# Mutating a minibinder against endoribonuclease YbeY

The target was endoribonuclease YbeY from Bacteria candidate phyla.

Target sequence: MFFLFCYDKEMIEINNLTESKVNKALIKETLNLVLKKEGLKESSIISLALVGPGRMRKINKTYRHKNKSTDVLAFVEQKTALGKYKIGRLEKIQGLGEIIICPREVKKNAKKFKVSFEKELLKVLIHGALHLLDYNHEQSGKKAIEMAQKEAEYLEQSL

Starting binder: MEIVSFERDGERQFALRDDETGELLPLPVPFDADDDLAEDLVIARMLFRAAGVDENGNLNLKAV

The predicted pose of the binder on its target:
């Protein structure tokens, strides 16, 4: 019990760079649920940043070549031998990657879909986490239907 | 890691310095010197955790 509690606190990092209020405990519980359900070891690391639309637009333009904001971007951890060893021989903690969410875009979508901000935020969070997991583990071509079913299941269990 | 500035080819440039090796890494997102330095540092640190570096020293990030 105590070991697992301390370990969970170190594995999920949340940086809220916005004025939007979020339930950090619920976010951590949701990410840990997804990781556990997907069979990952508790040593897996994922971090989340909440950013404003201007920051999200810059990131989206740089890496997706779209000069507009979006609700979520996920960056899978690159494990190429060249890339990892070329970062100054810096030892990195093994992780799944990073999720960047724009709460203003989430609020806009929540209004469009007529759901609460919290429900839409968790949906987007689960979506990002599942995409990181699918890419990192190279599962045999998961179908969009299977991913959507997992998203709905994990969202129901988080609420 | 910390952001440092230096002159290269007559222009002021910014990079991330690895505190242990002293190696300089490029910033993963365009730096806007007018604002948001603290936010840029947080995002840069996060993206470097996921980053690879190609043979030319450029960051290799894959958005999914």
């Amino acid at each position: 019990m105590f070991f697992l509690f301390c370990y969970d606190k170190e594995m999920i990092e949340i940086n809220n760079l916005t004025e939007s209020k979020v339930n950090k405990a619920l976010i951590k519980e949701t990410l840990n649920l997804v990781l556990k359900k997907e069979g990952l070891k508790e040593s897996s690391i994922i971090s989340l940043a909440l950013v404003g639309p201007g920051r999200m637009r810059k990131i989206n333009k740089t890496y997706r070549h779209k000069n507009k904001s979006t609700d979520v971007l996920a960056f899978v951890e690159q494990k190429t031998a060249l890339g990892k060893y070329k970062i100054g021989r810096l030892e990195k903690i093994q992780g799944l990657g990073e999720i960047i969410i724009c709460p203003r875009e989430v609020k806009k979508n929540a209004k469009k879909f007529k759901v609460s901000f919290e429900k839409e935020l968790l949906k987007v969070l689960i979506h990002g986490a599942l995409h990181l997991l699918d890419y990192n583990h190279e599962q045999s071509g998961k179908k969009a239907i299977e991913m959507a079913q997992k998203e709905a299941e994990y969202l129901e269990q988080s609420l | 890691m910390e952001i440092v500035s230096f002159e290269r080819d007559g222009e002021r440039q910014f990079a991330l310095r690895d505190d242990e090796t002293g190696e300089l890494l490029p910033l993963p997102v365009p730096f806007d010197a007018d604002d948001d330095l603290a936010e840029d540092l947080v995002i840069a640190r996060m993206l470097f955790r996921a980053a690879g570096v190609d043979e030319n020293g450029n960051l290799n990030l894959k958005a999914v």

Every structure and outcome here reflects a computer model's view of the interface rather than a laboratory measurement.

## P28Y + R49H

The first variant, P28Y + R49H, was predicted to bind more weakly than its parent, the starting binder. Binder Pro28 had made a backbone hydrogen bond to target Tyr63, and Arg49 a salt bridge to target Glu13. The variant could not be placed reliably. Histidine, shorter and mostly neutral, may have lost the bridge, though either mutation could have been responsible.

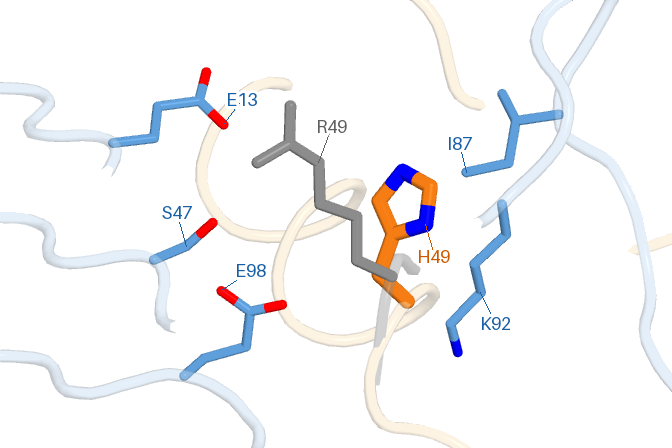
R49H near Glu13, Ser47 and Glu98, with the old side chain gray, the new one orange and target residues blue. The close-ups each come from a single predicted structure, whose polar contacts are dashed; the text follows the consensus of the predictions, so the two can differ.

## A51Y

A51Y also weakened predicted binding. The binder's loop residue Ala51 had only grazed target Gln78, and with tyrosine the binding mode became uncertain. Perhaps there was little room for a ring.

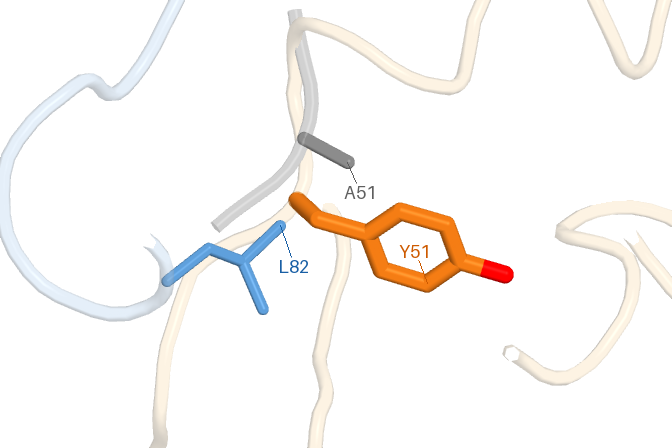
A51Y beside target Leu82.

## L24I

With L24I, predicted binding was essentially unchanged, and the parent stayed. Neither isomer made a lasting target contact from this binder strand. Elsewhere, binder Val29 reached target Lys58, without evident benefit.

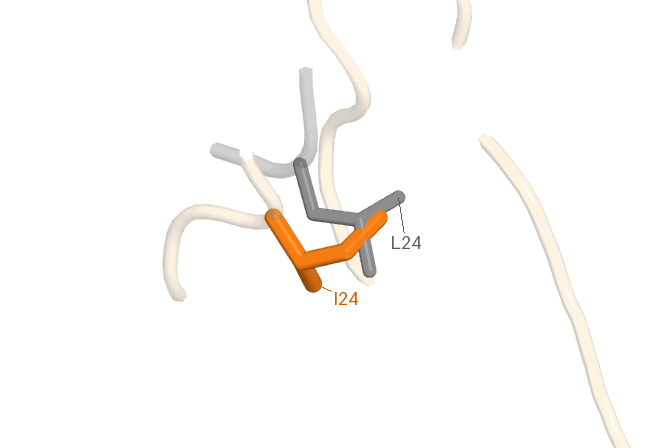
L24I, with the old binder overlaid on the new pose and no target residue close enough to draw.

## R49W + A51N

R49W + A51N was predicted to bind far more weakly, and no dependable complex emerged. Tryptophan removed the charge that had paired with target Glu13, while asparagine enlarged the alanine near target Gln78. Their separate costs remained unknown.

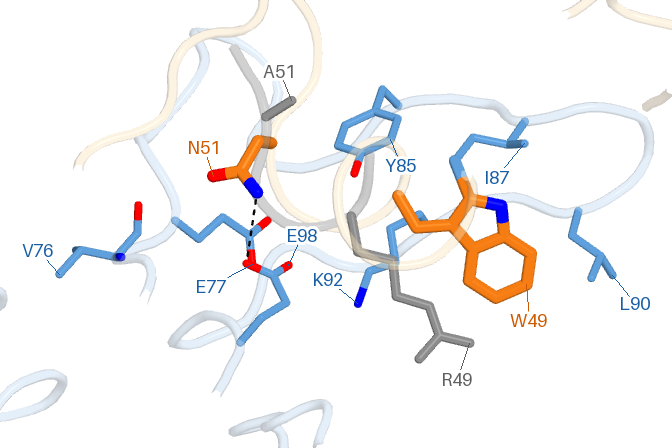
R49W + A51N among target residues including Glu77, Tyr85 and Glu98.

## M46E + V53S

Predicted binding fell with M46E + V53S, leaving the pose unresolved. Met46, on the binder's helix, had rested against target Ser47, Leu48, Ala49 and Glu98, whereas binder Val53 had no regular partner. Repulsion between the new glutamate and target Glu98 was plausible, but the serine may also have mattered.

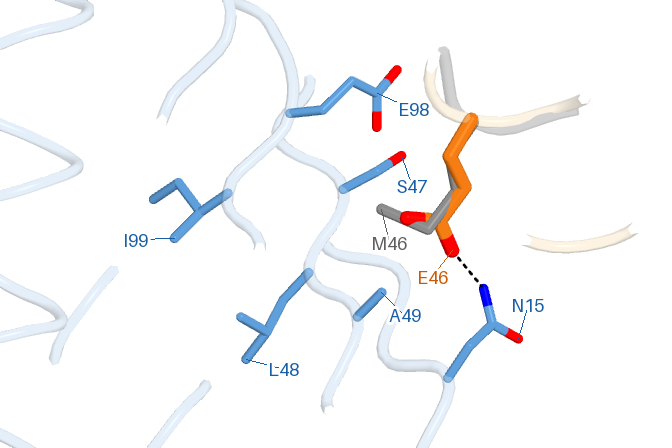
M46E facing target Asn15, Ser47, Ala49 and Glu98.

## D36Q

D36Q was expected to bind more weakly too. Binder Asp36 had only brushed target Arg55, yet the variant had no trustworthy placement. So light a contact explained little, although the negative charge may have helped from a distance.

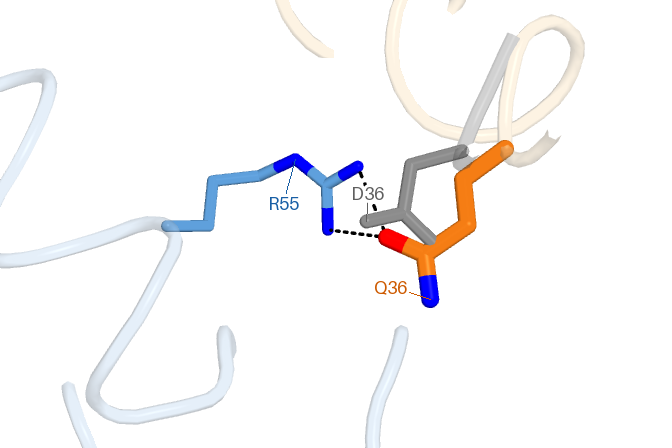
D36Q next to target Arg55.

## G52A

G52A was predicted to bind more tightly and became the parent. Glycine in this binder strand had scarcely reached target Gln78; alanine settled against both Gln78 and Thr80. The added methyl probably filled space beside this target loop and may have steadied the strand. Binder Val29 also met target Lys58.

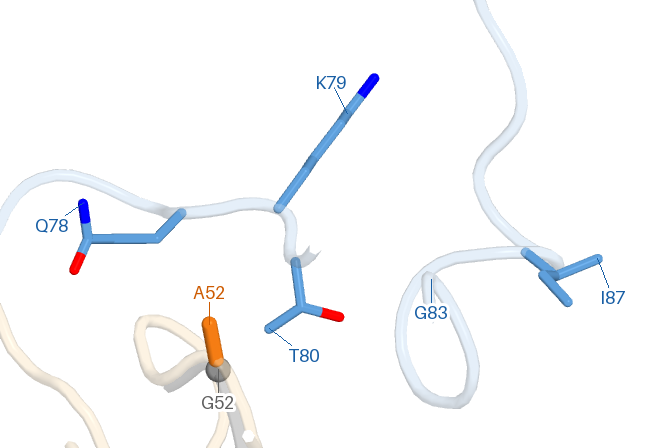
G52A alongside target Gln78, Lys79 and Thr80.

## D18E + D32R

Against that new parent, D18E + D32R was predicted to bind more weakly. Binder residue 18 traded a hydrogen bond to target Tyr85 for packing against Ile87. Residue 32 still skimmed target Lys58, but now carried a like charge. Either the lost bond or repulsion could have contributed.

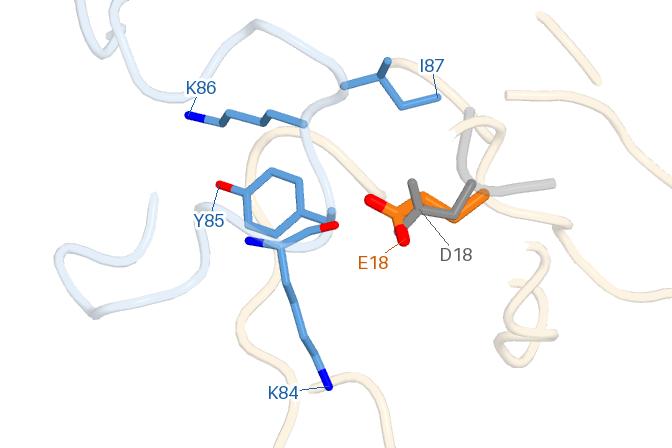
D18E near target Tyr85 and Ile87.

## P30E + D40I

P30E + D40I left predicted binding about level and was not kept. Binder Glu30 gained a backbone hydrogen bond to target Arg55 and leaned on Lys58, which proline had hardly touched. Ile40, however, gave up the salt bridge to Arg55, and other contacts disappeared elsewhere. Gains and losses may have cancelled.

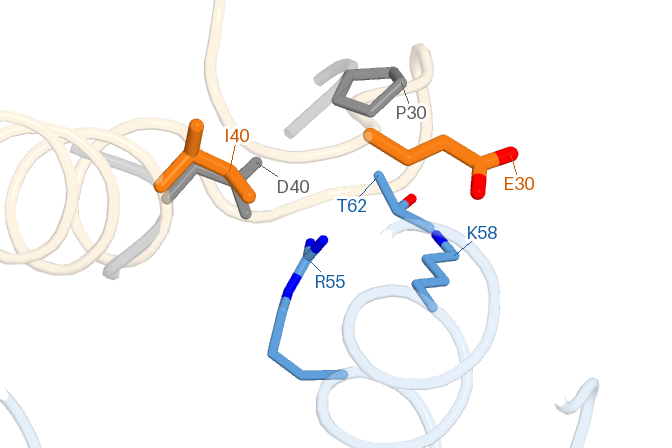
P30E + D40I with target Arg55, Lys58 and Thr62.

## E23M + A63V

E23M + A63V was predicted to bind far more tightly, and both mutations were carried forward. Binder Val63 kept alanine's contacts with target Arg64 and Phe75 and added target Tyr63, which binder Val29 now touched too. Met23 abandoned glutamate's salt bridge to target Lys84 and hydrogen bond to Tyr85. Better packing around the aromatic rings seemed the likelier explanation, but neither mutation was tried alone.

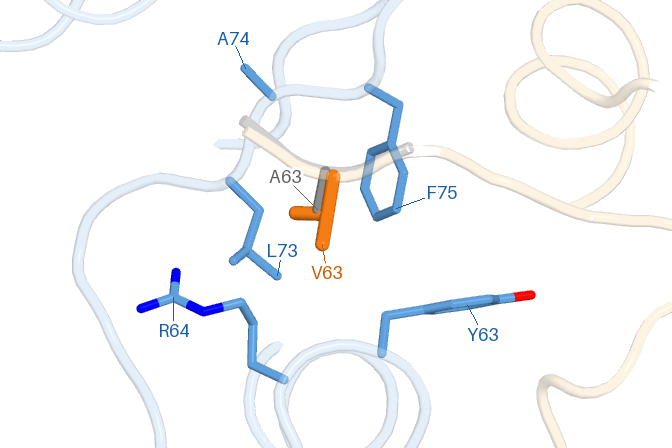
A63V against target Tyr63, Arg64 and Phe75.

## D36W + E39F

Predicted binding dropped sharply with D36W + E39F, and no convincing arrangement was found. Binder Glu39 had lain against target Leu17 while forming a salt bridge with Arg55, and binder Asp36 had sat nearby. Aromatic rings presumably suited that positive charge less well than the acids had.

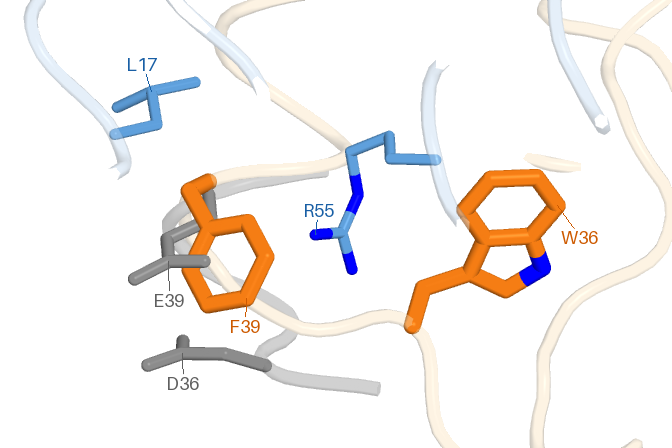
D36W + E39F near target Leu17 and Arg55.

## E39W

E39W alone was also predicted to bind far more weakly, again without a reliable pose. This isolated binder position 39: losing the bridge to target Arg55, adding bulk beside Leu17, or both apparently sufficed to unsettle the interface.

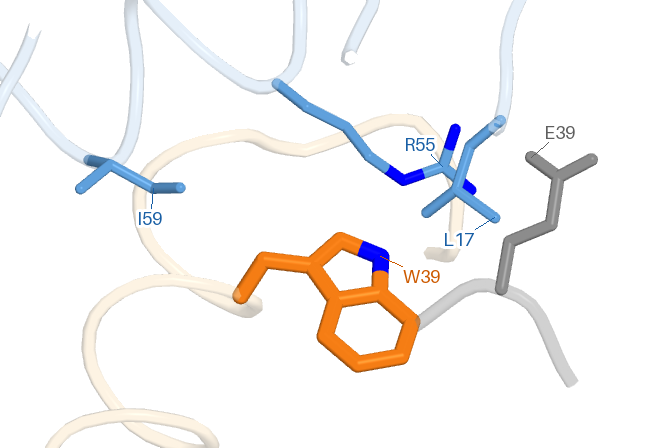
E39W overlaid on the parent's pose, with target Leu17, Arg55 and Ile59.

## V63H + V64F

V63H + V64F gave much weaker predicted binding and an uncertain complex. The binder's terminal Val64 had made a backbone hydrogen bond with target Ala74 and nestled among Val76, His131, Leu132 and Tyr135. Phenylalanine may have overfilled that site, or histidine may have fitted poorly against target Tyr63 and Phe75.

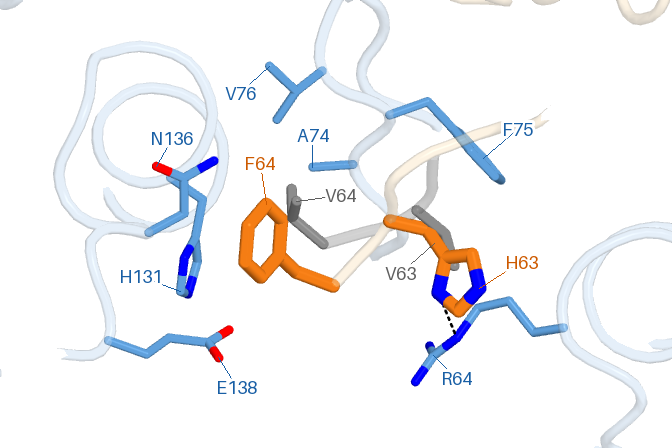
V63H + V64F with target Arg64, Ala74, Phe75 and His131.

## V53A

V53A was predicted to bind far more weakly. In this parent, binder Val53 had rested on target Leu82, whereas alanine held no stable contact. Binder Val29 and Val63 also lost target Tyr63, suggesting that trimming this hydrophobic side chain shifted the wider interface.

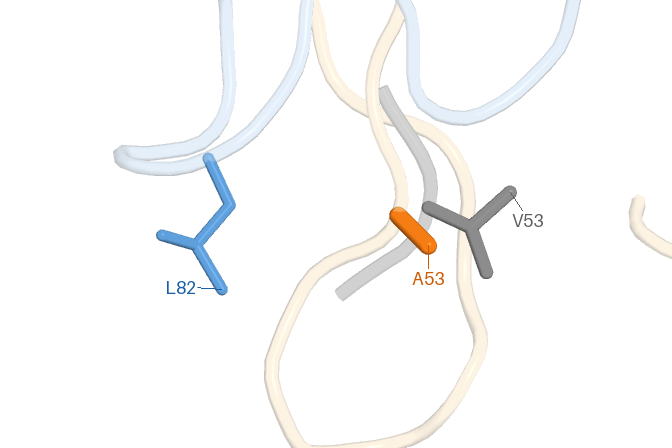
V53A beside target Leu82.

## M46Y

For M46Y, predicted binding was much weaker. Tyrosine retained methionine's partners, reached target Glu13 and Asn15, and hydrogen-bonded to Asn15 and the Leu48 backbone. These richer contacts did not explain the result, though binder Val29 did separate from target Tyr63.

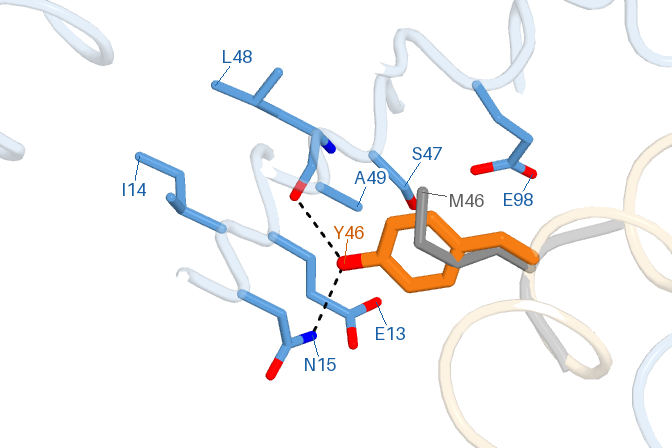
M46Y among target Glu13, Asn15, Leu48 and Glu98.

## K62A + V64H

K62A + V64H was likewise expected to bind far more weakly, and its placement was doubtful. Alanine removed the long binder side chain that had lain along target Gln78 and Tyr135. Histidine put a polar ring where valine had met target Val76 and Leu132. Either could have loosened the binder's tail.

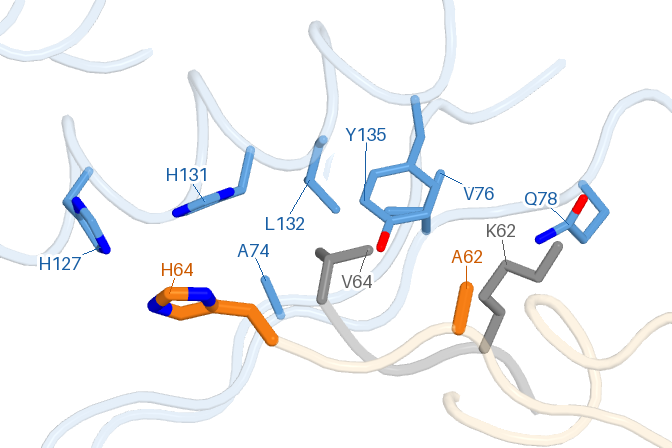
K62A + V64H near target Val76, Gln78, His131 and Tyr135.

## M46Q + K62R

M46Q + K62R was predicted to bind more tightly and became the parent. Binder Gln46 gave up target Leu48 and Ala49 but hydrogen-bonded to Asn15 and Glu98; unlike glutamate, its neutral amide could donate a hydrogen bond to an acid. Binder Arg62 preserved the backbone bond to target Val76, adding packing there and a hydrogen bond to Tyr135. The credit could not be divided between them.

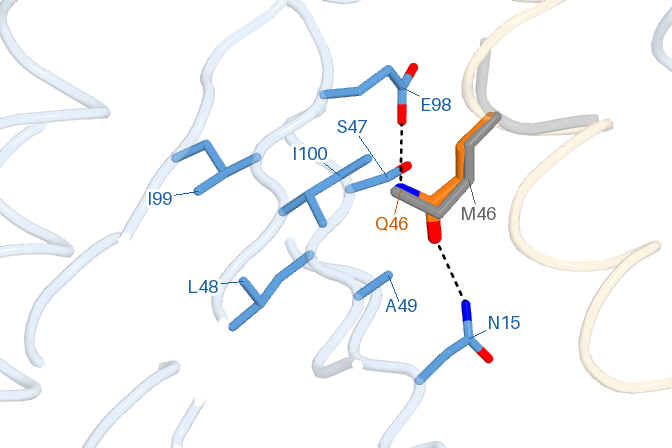
M46Q facing target Asn15, Ser47 and Glu98.

## R45K + A50F

R45K + A50F greatly weakened predicted binding. Binder Lys45 lost arginine's faint contact with target Arg89. Phe50 still hydrogen-bonded through its backbone to target Gln78, but left Phe75 for Ser47, Glu77, Gly97 and Glu98. A large hydrophobic ring may have been ill suited to those polar surroundings, although its effect was not isolated.

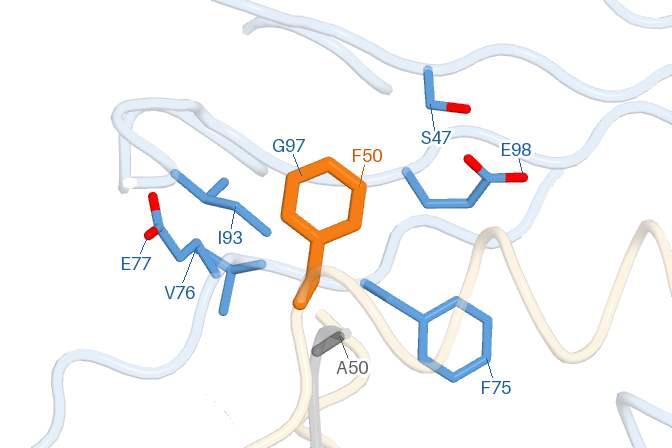
A50F among target Ser47, Phe75, Glu77 and Glu98.

## The resulting design and what the predictions favored

The best design carried E23M + M46Q + G52A + K62R + A63V and was predicted to bind far more tightly than the starting binder, with a confidently modelled interface.

Final binder: MEIVSFERDGERQFALRDDETGMLLPLPVPFDADDDLAEDLVIARQLFRAAAVDENGNLNLRVV

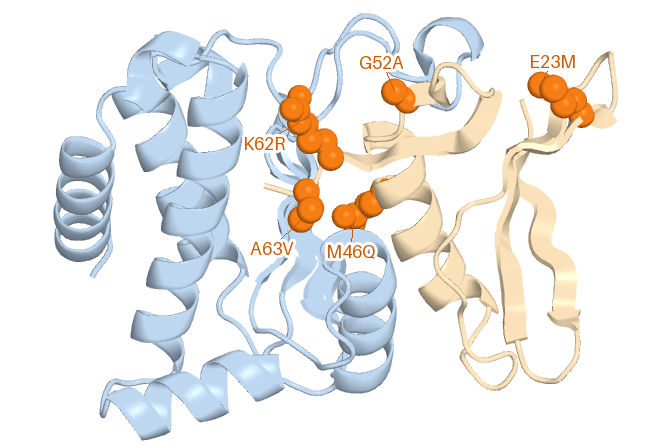
The final complex, with the target pale blue, the binder pale orange and side chains that differ from the start as orange spheres.

Along the binder's helix, the predictions favored complementary charges. Glu39 paired with target Arg55, as did Asp40, which appeared more replaceable, while Arg49 bridged target Glu13 and Glu98. Between them, hydrophobic Val42, Ile43 and Leu47 covered target Leu17, Val51 and Phe75. Position 46 appeared to suit a flexible, uncharged side chain, methionine or glutamine.

Beyond the helix, they favored modest hydrophobic groups: alanine at 52 against target Gln78, and valine at 53 near target Leu82 and Tyr85. The binder's tail paired its backbone with target Ala74 and Val76. It fared best with a long, hydrogen-bonding arginine at 62 beside target Tyr135 and compact valines at 63 and 64.

The predictions argued most directly against large aromatics at binder positions 39, 46 and 51, shrinking Val53, and replacing Asp36 with glutamine. Rings at 49, 50, 63 and 64 also looked unfavorable, though that evidence came only from paired mutations.